The target was a bacterial heme-binding protein: MKIRITTLAVLTSGLLLCGASGQALEKAPVLSLDAAQKAAAACRTLAVQKNWRMAIAIADAGANTVLFERMDRSFLGSSDIAVRKAKTSANFPFPTRTAAELSHGKDGKPGVVPGFAWTPGVVTYGGGLPIMAGGAHIGGIGASGGSPEEDEQCAKAGLDAIRDLLK

The starting design was an 83-residue minibinder: MEEKVKEILKELIEFYKKYGDKLSFEERKKEYKKIIEKYGFSVDDEDLEYINAFLKYVVKNNFKYNPGEFKTLLRAFLDYVLN

Co-folded model of the target and the binder:
Amino acid sequence: MKIRITTLAVLTSGLLLCGASGQALEKAPVLSLDAAQKAAAACRTLAVQKNWRMAIAIADAGANTVLFERMDRSFLGSSDIAVRKAKTSANFPFPTRTAAELSHGKDGKPGVVPGFAWTPGVVTYGGGLPIMAGGAHIGGIGASGGSPEEDEQCAKAGLDAIRDLLK
Amino acid sequence: MEEKVKEILKELIEFYKKYGDKLSFEERKKEYKKIIEKYGFSVDDEDLEYINAFLKYVVKNNFKYNPGEFKTLLRAFLDYVLN
Repeated sequence: MKIRITTLAVLTSGLLLCGASGQALEKAPVLSLDAAQKAAAACRTLAVQKNWRMAIAIADAGANTVLFERMDRSFLGSSDIAVRKAKTSANFPFPTRTAAELSHGKDGKPGVVPGFAWTPGVVTYGGGLPIMAGGAHIGGIGASGGSPEEDEQCAKAGLDAIRDLLK
Repeated sequence: MEEKVKEILKELIEFYKKYGDKLSFEERKKEYKKIIEKYGFSVDDEDLEYINAFLKYVVKNNFKYNPGEFKTLLRAFLDYVLN
């Protein structure tokens, strides 16, 4: 009978606090290689359709590279940039496009954190997206080879393809 | 704008400290939205997801970065996304 639960909760508010103690070990989902491969494949498939040549990287929650792939004839500099975009959005829970606005400003306003662009390894232009699973920030995906907008579209296609795995 | 964002930041942090571990992710997002809209701003679901991750870094034991640094970045993020 559920009526007693309400009465017990009122009478035992201290027990509710004790019963709400956290776990000694925090649990979080971990991005699998299979999920990273599916995301990269979707970005690459879009890139083929659009005639883009992309480097694509996926990083885990520790900003370690899980997967890197480079399409033939991509720009040589795209490899490092894709990895940096993935790591930026693995370390910070926002798109690398947002890093630009935080650093350089928007709509005539100065950046709120102008030194952010000087943070080693941070990329301040689009093409990196955070990977979220049920509210947990578990990594980042980065693409490089087109415009910042095209790179972000590739990264987004990757995330869309694994959306059901990230629930 | 700046004063409203400071108040939103304070309320979001206080809410997460009290209820963050007790509510589902979807319930938390609804409450963040209520807090933000109380000050006259709108926010989309994607930004609420980013705000949630920020709040976890600020409030919970964050082994990657100093919680104070993430609080500064969350304030900056709110300035960026709330129009």

The site lay mostly on target loops, with a nonpolar stretch from F92 to P95 at its center. The binder's third helix ran along this stretch and past target M132, G135 and H137. Its fourth helix reached toward target V112 and F116 and the charged E101 and K106. All structures and effects on binding described here were computed, and none was tested in a laboratory.

The first step, K56Q with F63S, came out ahead in the prediction. On the third helix, binder K56 gave up a salt bridge to target E26, and the glutamine only brushed target G135 and A136. Loop position 63 had no steady contact either way. The salt bridge seemed dispensable, but the contacts did not explain the gain. Both mutations were kept.

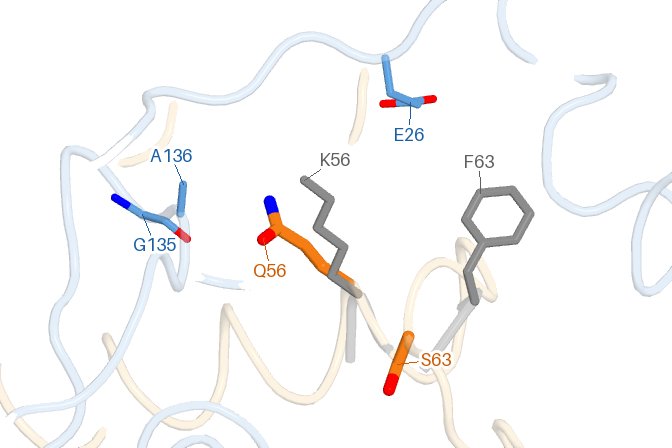
K56Q and F63S near target E26, G135 and A136, with old side chains in gray, new ones in orange and target residues in blue. Only one of the repeated predictions is pictured each time, with dashes for its possible hydrogen bonds; the text follows the consensus of the predictions, so the two can differ.

V58I and R75Y together brought a predicted gain and were retained. Binder position 58 stayed off the target. On the fourth helix, R75 had made no lasting contact, whereas the tyrosine packed against target V112, and binder A76 now reached target L102. A ring covering a valine may have helped, though it was not tested alone.

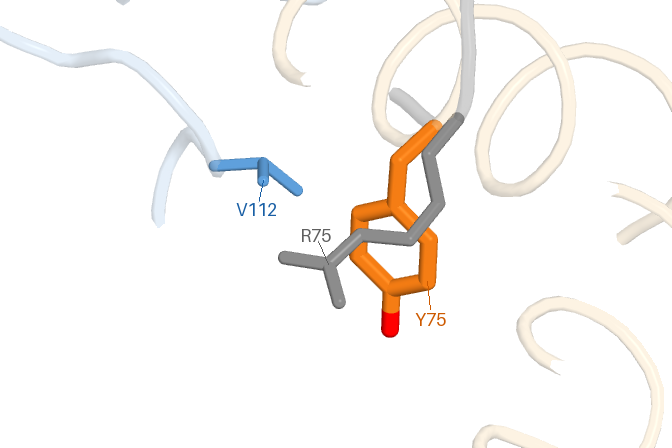
R75Y beside target V112.

E7K, F54M, Y80L and V81I came out ahead in the prediction and were all carried forward. Binder M54 lay on target P93 and F94, as the phenylalanine had. L80 lost the tyrosine's hydrogen bond to target E101 but still packed against E101, L102 and K106, whose side chains all offer nonpolar carbon. Binder positions 7 and 81 made no steady contact, while Y50 gained target F94 and A76 lost target L102. No single mutation could be credited.

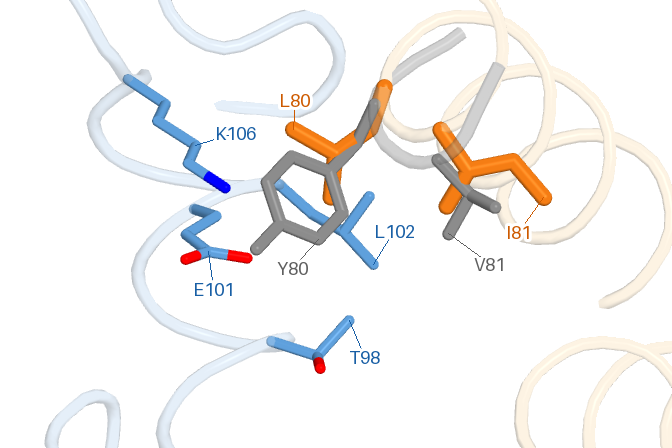
Y80L and V81I near target T98, E101, L102 and K106.

N52T alone produced a large predicted loss and was discarded. Binder N52, on the third helix, had hydrogen-bonded to the backbone of target G135; with threonine, the binder could not be placed reliably. The shorter, branched side chain probably could not reproduce the amide's reach and geometry.

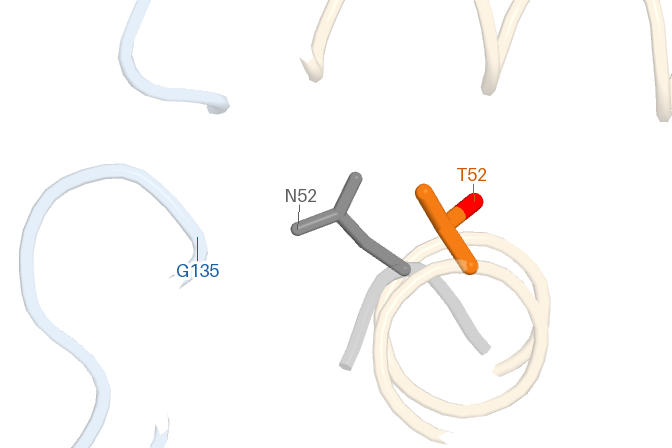
N52T beside target G135.

With Y50Q and L80F, the prediction fell far behind the best design so far. Binder Y50 had spanned target F94, P95, P130 and M132, and glutamine retained only F94. Binder F80 missed target L102, and T72 left target V113. Removing a broad ring from a nonpolar patch was a plausible cause, though both mutations may have contributed.

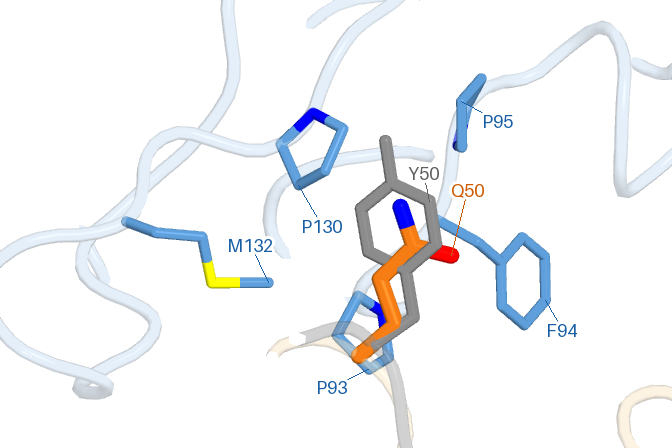
Y50Q among target P93, F94, P95, P130 and M132.

F25R with L80S gave a large predicted loss, leaving no dependable model of the complex. On the second helix, binder F25 had rested on target G134 and G135, where the absence of side chains lets a ring lie close to the backbone. Arginine may have suited that surface poorly, or serine may have been too small to replace L80 against target E101, L102 and K106.

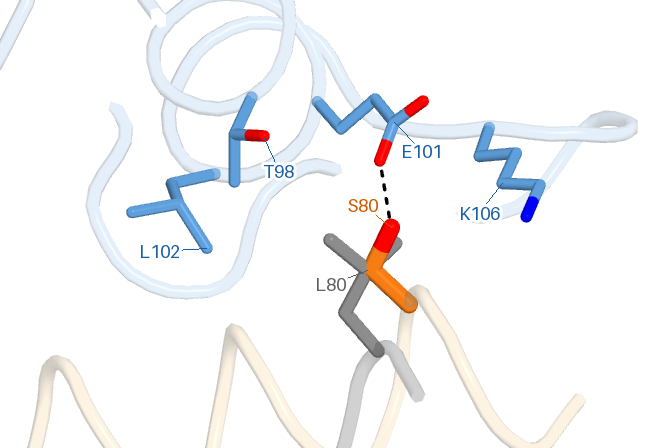
L80S near target T98, E101, L102 and K106.

The combination F25Y, E49Y, M54R and K64R finished far behind in the prediction, with the binder's placement uncertain. It altered the ring on the target's glycines, a glutamate grazing target M132, the methionine on target P93 and F94, and a loop lysine bonded to target N91. A charge at the nonpolar contact of binder position 54 was one suspect among several.

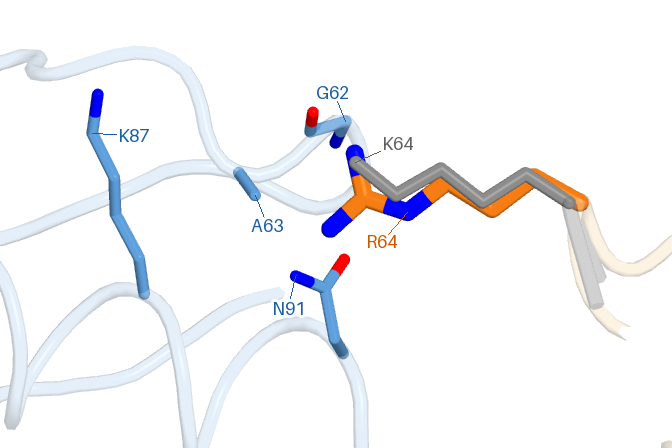
K64R, laid onto the earlier design's pose, near target G62, A63, K87 and N91.

F25S, E49F, Y57L and N83W led to a large predicted loss, again without a trustworthy complex. Binder Y57 had packed on target P93 and hydrogen-bonded to H137, a bond that leucine's side chain cannot make. Serine removed the ring at binder position 25, while large aromatics replaced residues that had only skimmed target M132 and K109. These effects could not be separated.

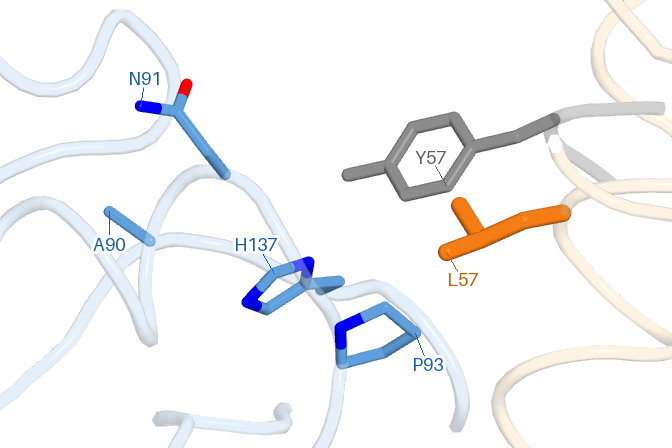
Y57L near target A90, N91, P93 and H137.

E69L by itself yielded a predicted gain and joined the best design so far. The glutamate, on the binder's fourth helix, had held no steady contact, but leucine packed against target F92. It probably helped by extending the nonpolar cover that binder F70 and L73 already gave that ring.

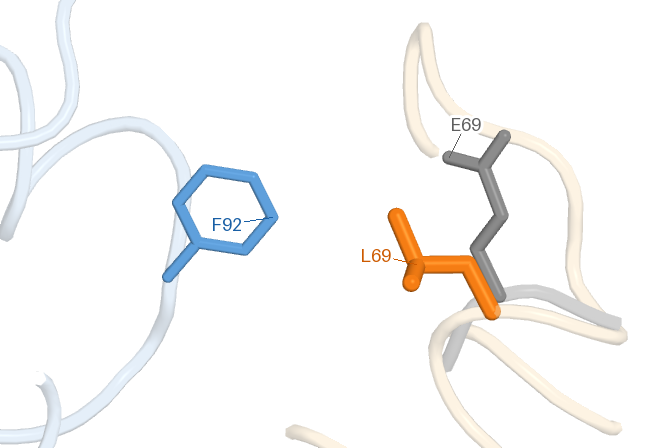
E69L beside target F92.

Y57K and Y75R came out far behind in the prediction. Binder K57 kept the tyrosine's contacts with target P93 and H137, including a hydrogen bond, but the restored R75 let go of target V112. Binder Y50 also lost target P93, and K64 and Y65 lost target N91. A new bond from binder N62 to target E26 evidently did not compensate. Either tyrosine, or both, may have mattered.

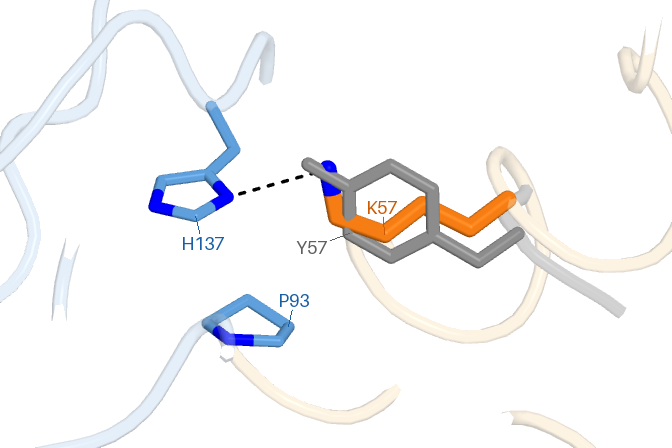
Y57K beside target P93 and H137.

T72H with Y75W resulted in a large predicted loss. Binder T72 had packed on target V113, which histidine only grazed, while W75 still covered target V112. Farther away, binder Y50, Y57 and Y65 lost packing on target P93, H137 and F92, respectively. The larger side chains may have shifted the binder's seating.

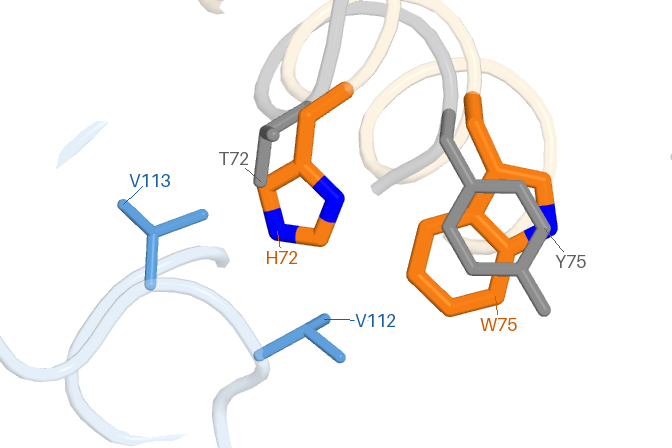
T72H and Y75W beside target V112 and V113.

D79E and L80N left the prediction about level and were not adopted. Binder position 79 lost its salt bridge to target K109. N80 hydrogen-bonded to target E101 and, through a backbone contact, to K106, while still packing on L102 and K106. This partly charged edge seemed to accept a polar residue, although opposing effects may have canceled.

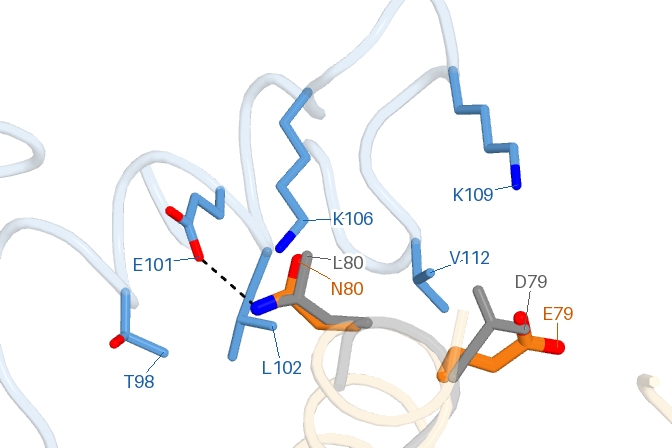
L80N and D79E near target E101, L102, K106, K109 and V112.

The single mutation E49L caused a large predicted loss. Glutamate and leucine alike made only glancing contact with target M132, so the local contacts offered no explanation. In the binder's loop, however, K64 lost its bond to target N91, and Y65 came off target N91 and F92. The glutamate may have supported the arrangement indirectly.

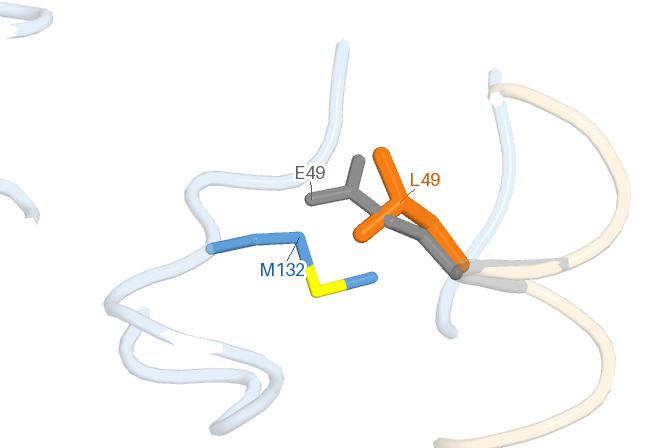
E49L near target M132.

V5I with N61G came out ahead in the prediction, and both were kept. Neither binder position, in the first helix and a loop respectively, contacted the target steadily before or after, and binder K64 lost its bond to target N91. Better internal packing or an easier turn at the glycine might account for a gain that the contacts did not.

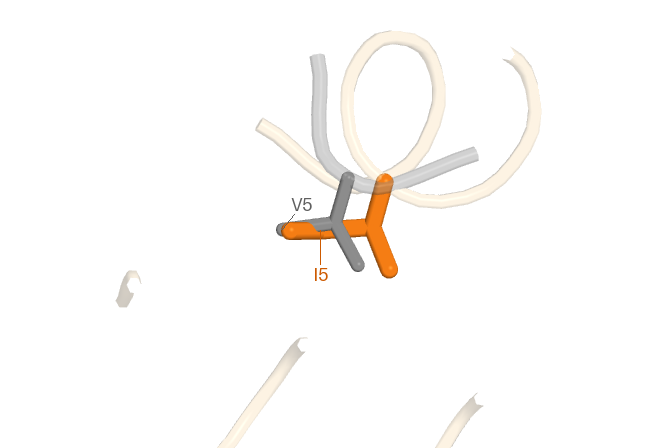
V5I, with no target residue close enough to be drawn.

K64R and A76G made no appreciable predicted difference and were left out. Binder R64 hydrogen-bonded to target N91 and the backbone of G62, where lysine had only brushed N91. Without alanine's methyl group, binder position 76 loosened from target V112, and L80 lost target L102. New polar bonds may have offset the lost packing.

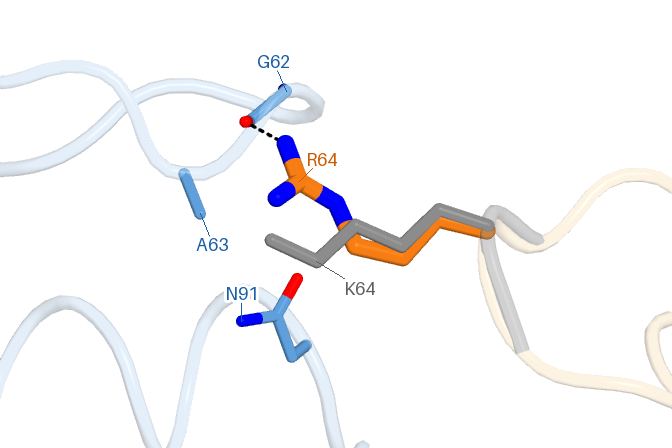
K64R near target G62, A63 and N91.

Q56N with L73H fell far behind in the prediction. Binder position 56 lost only a faint contact with target G135. H73 met the same target residues as leucine had, F92, F94 and F116, while binder L69 came off F92. Placing a polar ring among phenylalanines was the likelier cost, though it was not isolated.

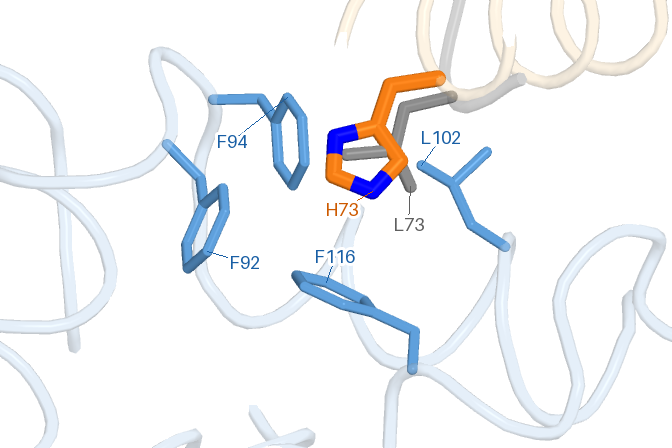
L73H among target F92, F94, L102 and F116.

The best design overall came from step 14 and stood far ahead of the start in the prediction, with a confidently modelled interface: MEEKIKKILKELIEFYKKYGDKLSFEERKKEYKKIIEKYGFSVDDEDLEYINAMLQYIVKGNSKYNPGLFKTLLYAFLDLILN

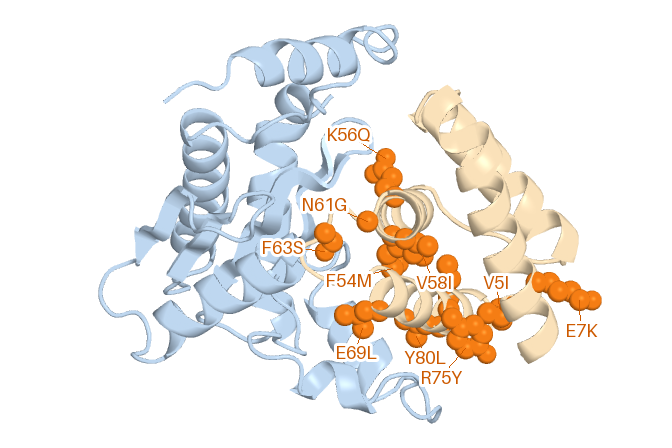
The final complex, with the target in pale blue, the binder in pale orange and side chains that differ from the start as orange spheres.

For this target, the predictions favored nonpolar cover over F92 to P95, supplied by binder Y50, A53, M54, Y65, L69, F70 and L73. Single mutations gave the clearest evidence, supporting leucine at binder position 69, asparagine at 52 for the backbone of target G135, and glutamate over leucine at 49. Combined mutations suggested keeping binder F25 on the target's glycines, Y57 at target P93 and H137, and T72 and Y75 on the target's valines. Binder position 80, at the charged edge, accommodated leucine or, alongside D79E, asparagine.

The predictions argued against threonine at binder position 52 and, less directly, against polar or charged replacements at 25, 50, 54 and 73 or added bulk at 72 and 75. Peripheral salt bridges and hydrogen bonds, such as those from binder positions 56 and 64, appeared expendable.